Shaping a nanobody against a LytTR family regulator

Our target is a LytTR family transcriptional regulator from Emticicia, or possibly one domain of it. Here is its sequence: MNANFNIKNDNLVRVGGHKKFNPSIIVLMEADINYTKVHLNSGKVIYVATNLKKLEERLATNVSFFRSHRSFIINLNHVINTCGEDTIQLANNKTVLVARRRKEALVQKLACLKMAV

The site combines an exposed strand, neighbouring loops and the helix near the end of the chain. We start from this nanobody: QVQLVESGGGVVQPGRSLRLSCAASGSPLLTLEVGWYRQAPGKQRELVASIRSLGGSINYADSVKGRFTISRDNSKNTMYLQMNSLKPEDTAVYYCYAKVLVLLGPFSIRLVEYWGQGTQVTVSS

Here is the predicted structure of the unmutated complex.
């Protein structure tokens, strides 16, 4: 069920150390060898040691985030378009991969999250 | 396709209230954001208030915080902007908008912005 009654959600997301952010400003999180890059809508990139598996667990109750690929978690609020066969464009000209096995799940999740205007 | 129609604008004295409505029609894949922009003569269009559908966060411009309230009535497919304690500086054409993901194929998604026609709000003594 889509909650369309302006319910306020103040769940800050702890990405590592003492760093917490409003989920709305996180565009994507990207695995990078020993770190995770947290890309913000300002264009700033925060490096944290927390891996994507742990971050996905922390985000489990936040319907905005989707694990598109083993290397990426994306924020669905920032989707712009699909491009090519395997990529999706997000805010700030960021493009990320969507694993072949995750494409149908992404479309299904978007369809299940429909909201009236 | 989404169509948005604003109503509720008018001429009022400072300190009074108006309620704007934005009625929507259409069947998108997912509406990501709805809200209001305004444009005063000679100025750039500015965000007034928005609701993000995923997570439900609401954002207000600093100039309207505490005076304006954005809300939705899903049974009527309508969103509202309640504008209290109006000031001459609030004089503008107010536009509702929606950012919508549209499915064009099996893995073909595009963000489309839809805008209403605008409704004039004039605050003067």
């Amino acid at each position: 069920m889509n909650a369309n009654f302006n319910i306020k959600n103040d769940n800050l997301v702890r990405v590592g150390g003492h760093k917490k952010f409003n989920p709305s400003i996180i565009v994507l999180m990207e695995a990078d060898i020993n770190y995770t890059k947290v890309h913000l809508n300002s264009g700033k990139v925060i490096y944290v040691a927390t891996n994507l598996k742990k971050l996905e667990e922390r985000l489990a109750t936040n319907v905005s985030f989707f694990r598109s690929h083993r290397s990426f978690i994306i924020n669905l609020n920032h989707v712009i378009n699909t491009c090519g066969e395997d990529t999706i464009q997000l805010a700030n000209n960021k493009t990320v991969l969507v694993a072949r096995r995750r494409k149908e799940a992404l479309v299904q999740k978007l369809a299940c999250l429909k909201m009236a205007v | 396709q989404v169509q948005l129609v604003e109503s509720g604008g008018g001429v009022v004295q400072p300190g009074r209230s108006l309620r704007l409505s934005c009625a929507a029609s259409g069947s998108p894949l997912l509406t990501l954001e709805v809200g209001w922009y305004r444009q005063a003569p000679g100025k750039q269009r500015e965000l007034v208030a928005s609701i993000r559908s995923l997570g439900g966060s609401i954002n207000y411009a600093d100039s309207v915080k505490g005076r304006f309230t954005i809300s939705r009535d899903n049974s009527k497919n309508t969103m509202y902007l309640q504008m209290n304690s109006l000031k001459p500086e609030d004089t503008a054409v107010y536009y509702c908008y929606a950012k919508v993901l549209v499915l064009l194929g099996p893995f073909s998604i595009r963000l489309v912005e839809y805008w209403g026609q605008g409704t004039q709000v004039t605050v003067s003594s």

Numbering runs sequentially along each chain, with no antibody scheme. The binder's CDR1 lies against the target helix around L110 and L113, CDR2 meets target S64 and N77, and CDR3 pairs its backbone with target I80 and T82. All structures and binding changes here are computed predictions, not measurements. Each variant is built on the best design so far, which we call the template.

We begin with L to G at position 29, S to A at position 53, G to Y at position 55 and L to R at position 111. Binder L29 rests on target L110 and A111, and binder L111 pairs with target I80, while the other two touch little. These edits likely make a tighter binder, and this becomes the template. The tyrosine lies against target P23, S24 and N77 and hydrogen-bonds to S64 and N75, the alanine reaches target M115, and the arginine keeps the backbone pairing. The added contacts may help, though no edit is isolated.

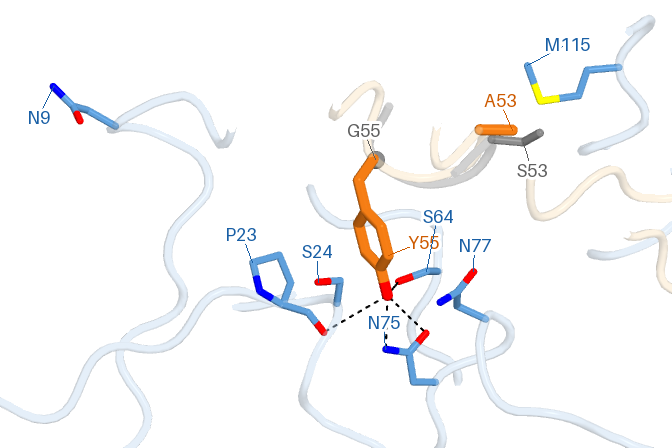
G to Y at position 55 and S to A at position 53 near target S24, S64, N75 and M115, with old side chains gray, new ones orange and target residues blue. These views use one predicted model apiece and draw its polar contacts as dashes; some don't hold up in repeat predictions, and the text doesn't count them.

Next come T to N at position 31 and F to S at position 107. The threonine hydrogen-bonds to the backbone of target M115, and the phenylalanine sits among target T82, E85, D86, V98 and K103. This variant is predicted to associate less readily than the template. The asparagine only grazes the target's tail, and the serine offers just a backbone hydrogen bond to target K103. Losing the ring's broad packing is a plausible cause.

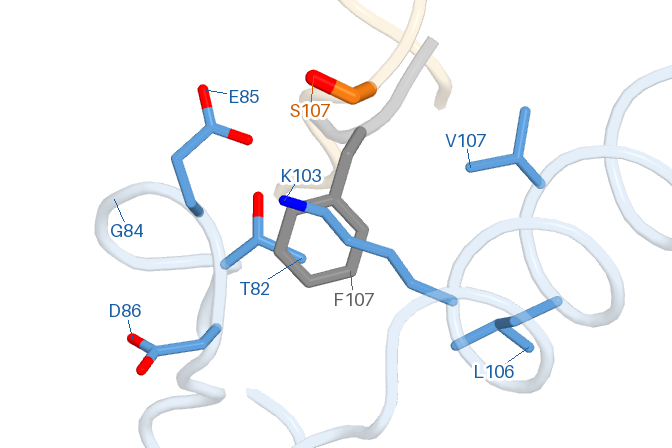
F to S at position 107, beside target T82, E85, D86 and K103.

Now take L to I at position 30, L to M at position 101, P to A at position 106 and F to Y at position 107. Binder L30 touches target L76, L110 and L113, binder L101 touches target V79, the proline grazes target V107, and the phenylalanine occupies its pocket. Our model estimates that binding is greatly diminished. It cannot place the binder reliably, so we have no contacts to tell us which of these modest changes matters.

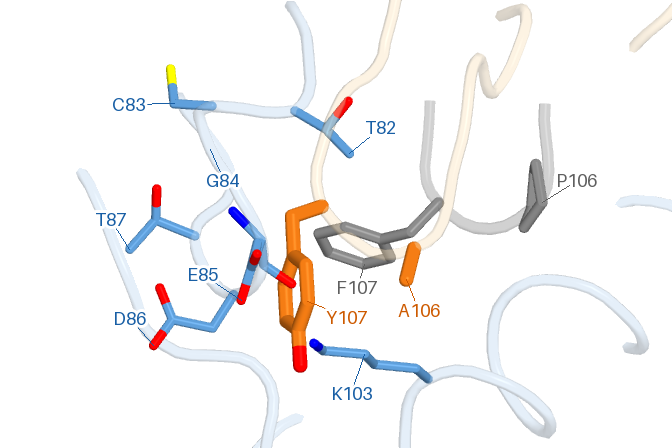
F to Y at position 107 and P to A at position 106, laid onto the template's pose near target T82, D86 and K103.

Consider R to W at position 52, A to L at position 53, F to L at position 107 and R to Y at position 110. In that order, the old residues hydrogen-bond to target S24, touch its M115, fill the pocket beside its T82 and brush its I80 and N81. Here, predicted binding gets worse. The new rings find contacts, but binder L53 has no steady partner and binder L107 retains only target K103. The gains probably fail to repay the lost packing.

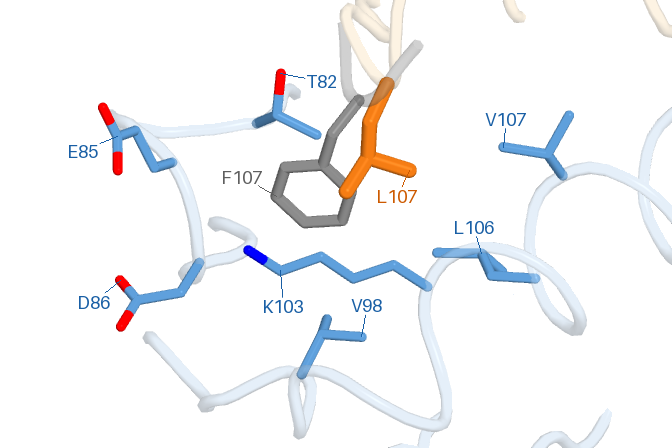
F to L at position 107, among target T82, D86, V98 and K103.

Then we have L to G at position 54 and Y to R at position 55. Both old residues lie against target S64 and N77, the tyrosine adding its hydrogen bonds. When you put these edits in, predicted affinity falls sharply. The glycine merely skims target V63, and the arginine target N11. Stripping two neighbouring contacts at once may leave CDR2 without a foothold.

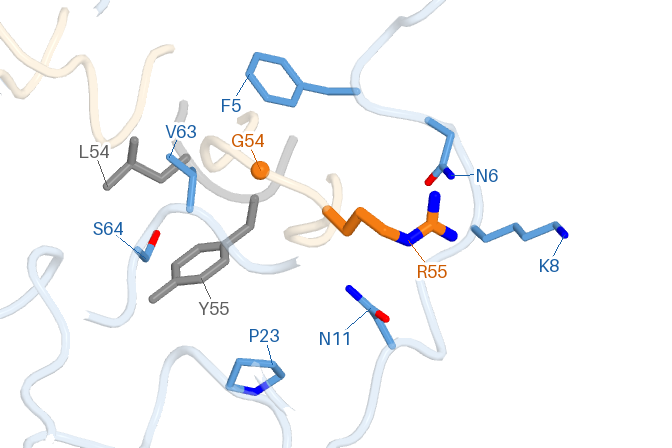
Y to R at position 55 and L to G at position 54, near target N11, P23, V63 and S64.

The next variant carries L to N at position 32, R to Y at position 52, L to V at position 101 and R to W at position 111. The old residues meet target N77, S24, V79 and I80, respectively. As modelled, it seems a much weaker binder. No dependable complex emerges, and with all three loops altered the cause stays open.

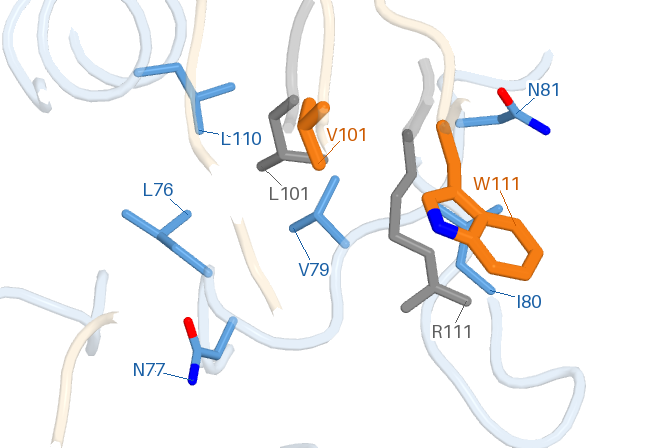
R to W at position 111 and L to V at position 101, beside target N77, V79 and I80.

Suppose we make L to I at position 30, P to I at position 106 and R to I at position 111. The leucine nestles among the target's leucines, the proline brushes target V107, and the arginine pairs with target I80. These edits likely make a far looser binder, with no trustworthy placement. This is the second time a variant carrying binder I30 fares badly, hinting that branching near the backbone fits poorly there, although other edits accompany it each time.

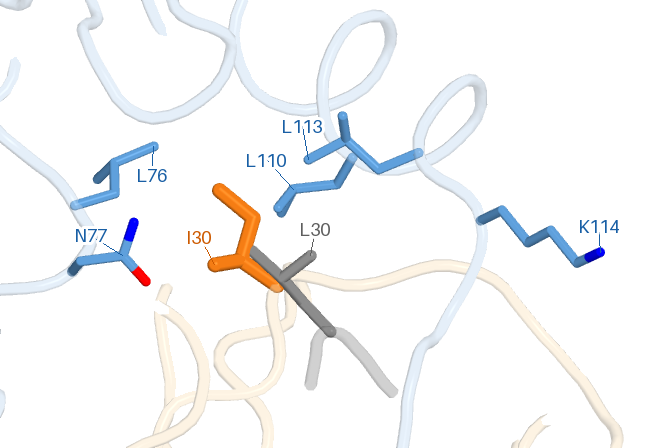
L to I at position 30, beside target L76, L110 and L113.

We turn to L to W at position 32, R to E at position 52 and N to L at position 59. The leucine touches target N77, the arginine hydrogen-bonds to target S24, and the asparagine has no regular partner. This variant is expected to associate far less readily. The tryptophan still meets target N77 and the new leucine finds target F5, but the glutamate hardly engages. Binder L30 and A53 also lose packing, so the bulky tryptophan may be unsettling nearby loops.

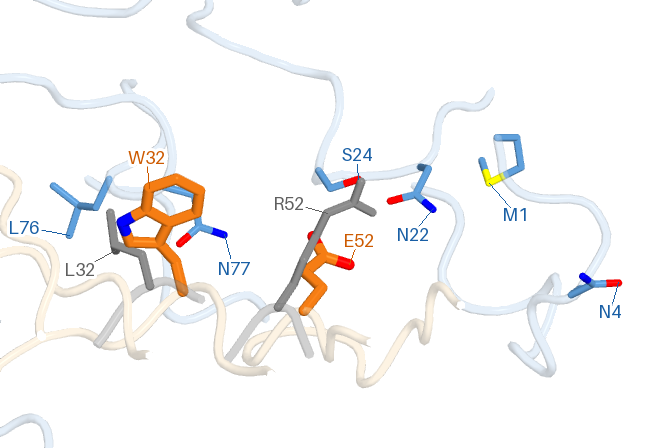
R to E at position 52 and L to W at position 32, near target S24, L76 and N77.

What about V to N at position 34, Y to D at position 55 and F to G at position 107? The valine touches target V117, and the two rings cover the patches around target S64 and T82. Our model estimates a large loss of binding and finds no convincing arrangement. Removing the whole side chain of binder F107 is one likely contributor, but we cannot separate the edits.

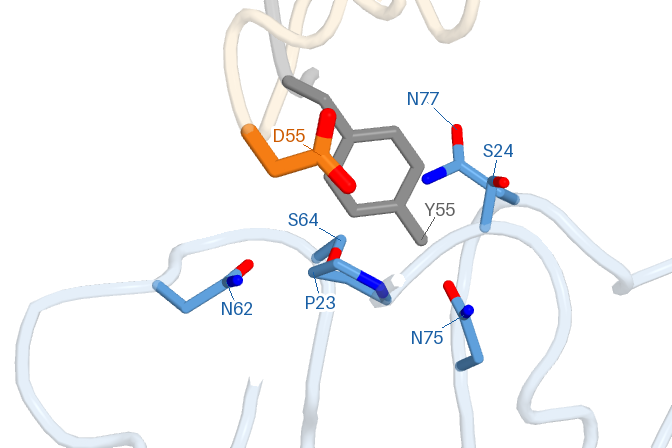
Y to D at position 55, near target P23, S24, S64 and N75.

Now we try G to L at position 29, Y to G at position 55 and V to I at position 102. The glycine grazes target M115, the tyrosine bonds to target S64 and N75, and the valine makes no lasting contact. Predicted binding gets worse. The restored leucine regains target L110 and A111, but the binder shifts, and its L32, R52 and L54 lose packing against target N77, S24 and S64. That wider rearrangement may explain the decline.

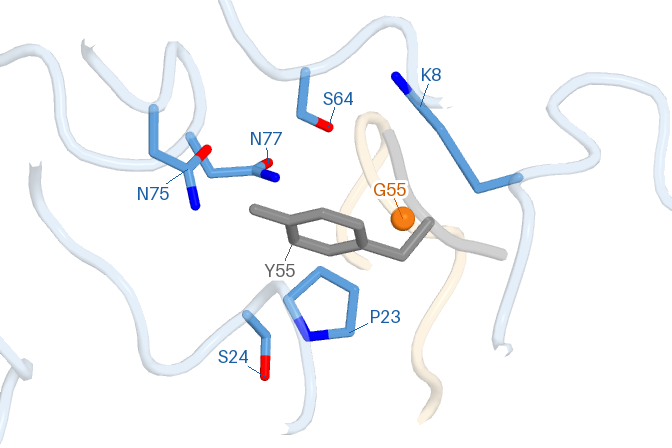
Y to G at position 55, near target K8, S24, S64 and N77.

Next are T to I at position 31, L to Q at position 103 and P to I at position 106. The threonine bonds to the backbone of target M115, while the leucine rests on target V107 and the proline brushes it. With these edits in, predicted affinity rises, and we have a new template. The glutamine still touches target V107, and both isoleucines make only glancing contact. The binder shifts, bringing its A53 onto target V117 and its L54 onto target L113 while giving up other packing. These exchanges do not clearly explain the gain.

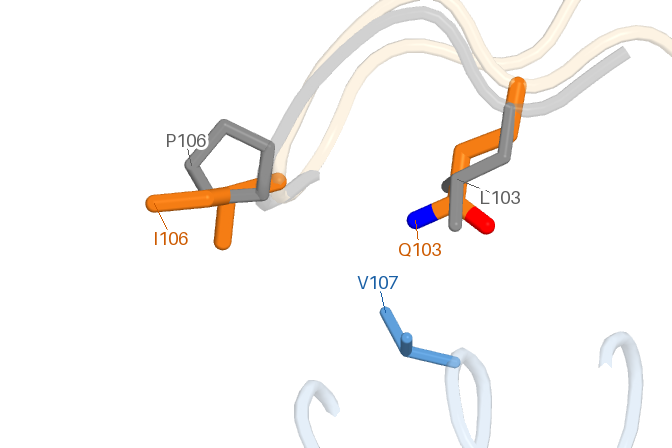
L to Q at position 103 and P to I at position 106, beside target V107.

On this template we make L to V at position 30, L to S at position 32 and Y to M at position 55. The leucines touch target L113 and N77, and the tyrosine still bonds to target S64 and N75. The modelled variant seems a much weaker binder. Valine actually touches more of the target helix, but serine scarcely reaches target N77, and methionine keeps much of the packing without the hydrogen bonds. The combined losses around the target's loops may be responsible.

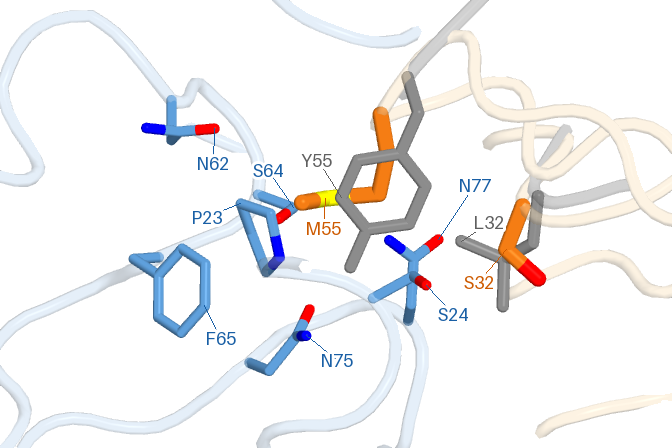
Y to M at position 55 and L to S at position 32, near target S24, S64, N75 and N77.

Take L to I at position 32, G to R at position 56, F to W at position 107 and R to E at position 111. The leucine meets target N77, the glycine skims the target's N-terminal stretch, the phenylalanine fills its pocket, and the arginine pairs with target I80. The result is likely a far looser binder, which cannot be placed with confidence. Tryptophan might crowd the pocket, but the charge changes are also suspects.

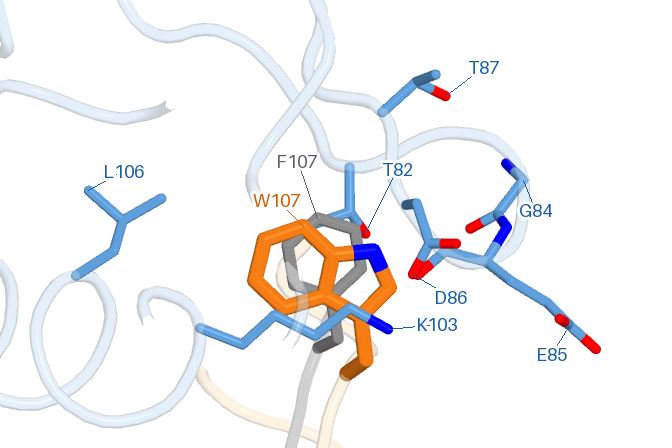
F to W at position 107, among target T82, D86, T87 and K103.

Then come L to G at position 101 and S to R at position 108. The leucine sits on target V79, and the serine lightly touches target T82. This variant is predicted to associate much less readily, with no reliable geometry. Glycine would remove a hydrophobic contact and make CDR3 more flexible, though the arginine could contribute too.

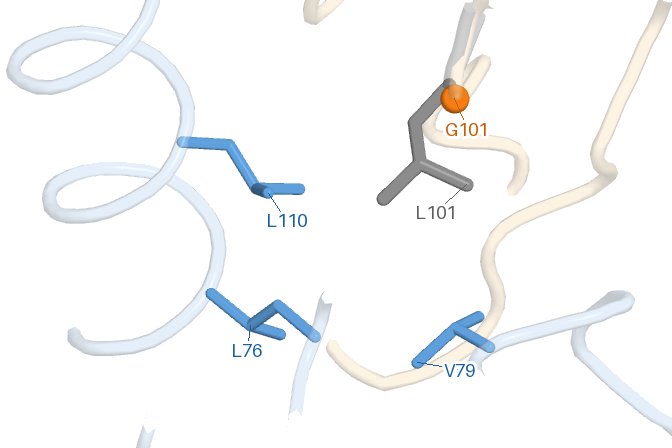
L to G at position 101, laid onto the template's pose beside target L76, V79 and L110.

Consider L to Y at position 54, G to Y at position 56, Q to L at position 103 and F to N at position 107. The leucine bridges target S64 and L113, the glycine lies near target I7, the glutamine touches target V107, and the phenylalanine is in its pocket. Our model estimates that binding drops greatly. Binder Y54 gains a hydrogen bond to target N77, but the asparagine only grazes target T82, and the binder shifts, taking its L30 off target L113. The emptied pocket and the shift probably outweigh the new bond.

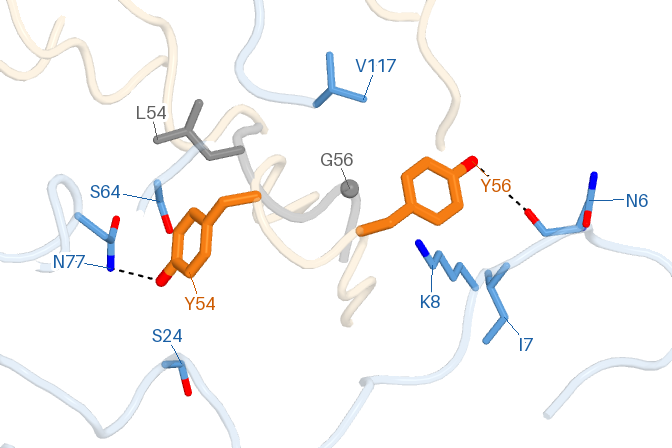
L to Y at position 54 and G to Y at position 56, near target I7, S24, S64 and N77.

We move to S to N at position 27, L to G at position 30 and I to V at position 109. The serine hydrogen-bonds to target K114, the leucine rests on target L113, and the isoleucine pairs its backbone with target T82 while touching target L106 and L110. Predicted binding gets much worse, and no credible complex emerges. Shrinking two hydrophobic side chains may loosen the hold on the target helix, though we have no contacts to confirm it.

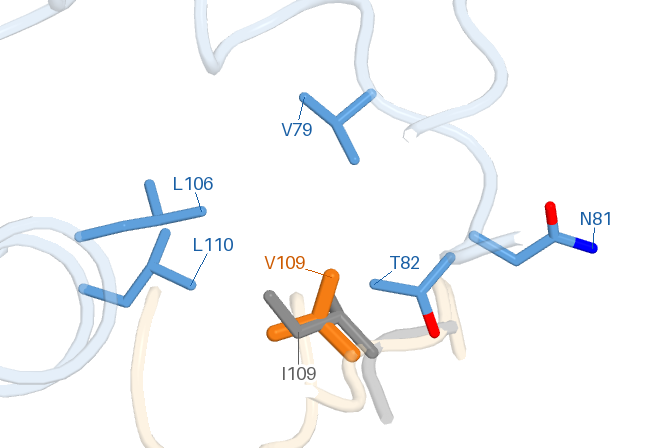
I to V at position 109, beside target V79, T82, L106 and L110.

Now look at R to L at position 52 and K to V at position 99. The arginine hydrogen-bonds to target S24, and the lysine has no consistent target contact. When you put these in, predicted affinity rises, and both edits join the template. Neither new side chain engages much, but binder R111 gains hydrogen bonds to the backbone of target N77 and V79. Perhaps trading two positive charges for neutral side chains lets that arginine settle against the target's carbonyl oxygens.

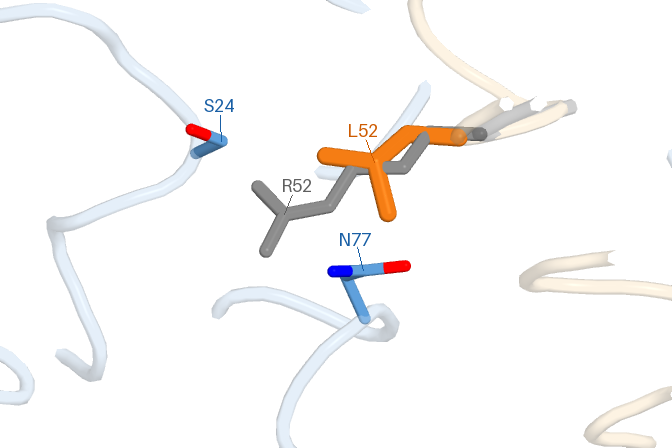
R to L at position 52, near target S24 and N77.

Then we try I to T at position 31, Y to D at position 55 and I to P at position 106. The isoleucines brush target V117 and V107, and the tyrosine covers its patch, bonding to target S64 and N75. As modelled, this variant seems about the same as a binder, so the template stays. Threonine and proline make the same glancing contacts, while aspartate finds no steady partner. Binder L32 picks up target L76, but the contacts do not explain why losing the tyrosine costs so little.

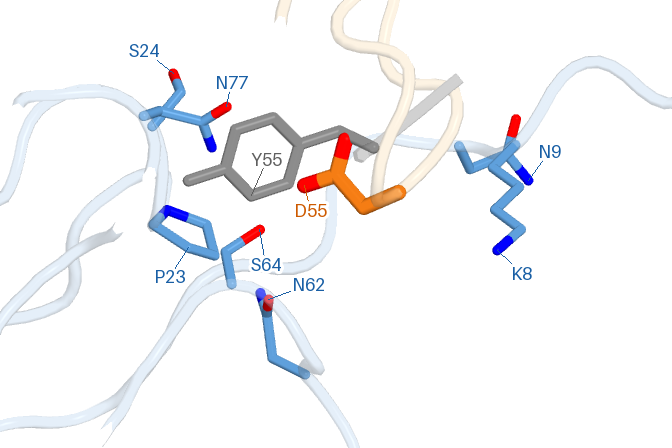
Y to D at position 55, near target P23, S24, S64 and N77.

The best design overall therefore carries G29, I31, L52, A53, Y55, V99, Q103, I106 and R111. It is predicted to bind far better than the start, with a confidently modelled interface. Here is its sequence: QVQLVESGGGVVQPGRSLRLSCAASGSPGLILEVGWYRQAPGKQRELVASILALYGSINYADSVKGRFTISRDNSKNTMYLQMNSLKPEDTAVYYCYAVVLVQLGIFSIRRVEYWGQGTQVTVSS

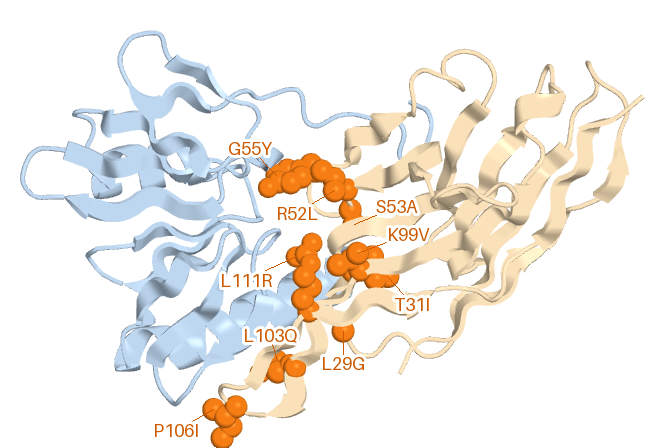
The whole final complex, with the target pale blue, the binder pale orange and the side chains that differ from the start as orange spheres.

So what does this target want? The predictions favor a CDR3 that pairs its backbone with target I80 and T82. Along that loop they favor leucine at binder position 101 on target V79, phenylalanine at 107 between target T82 and K103, isoleucine at 109 against the helix, and arginine at 111 bonding to the target's backbone. Elsewhere they favor binder leucines at 30, 32 and 54, covering target L113, N77 and S64, and the neutral pair of binder L52 and V99. Binder Y55 suits the polar patch around target S64 and N75, but it does not appear indispensable.

The predictions argue against replacing binder F107, L30, L32, L54 or L101, since every variant that does so fares worse, even with similar side chains. Those edits always come with others, so take this as a recurring pattern, not as proof about any single position.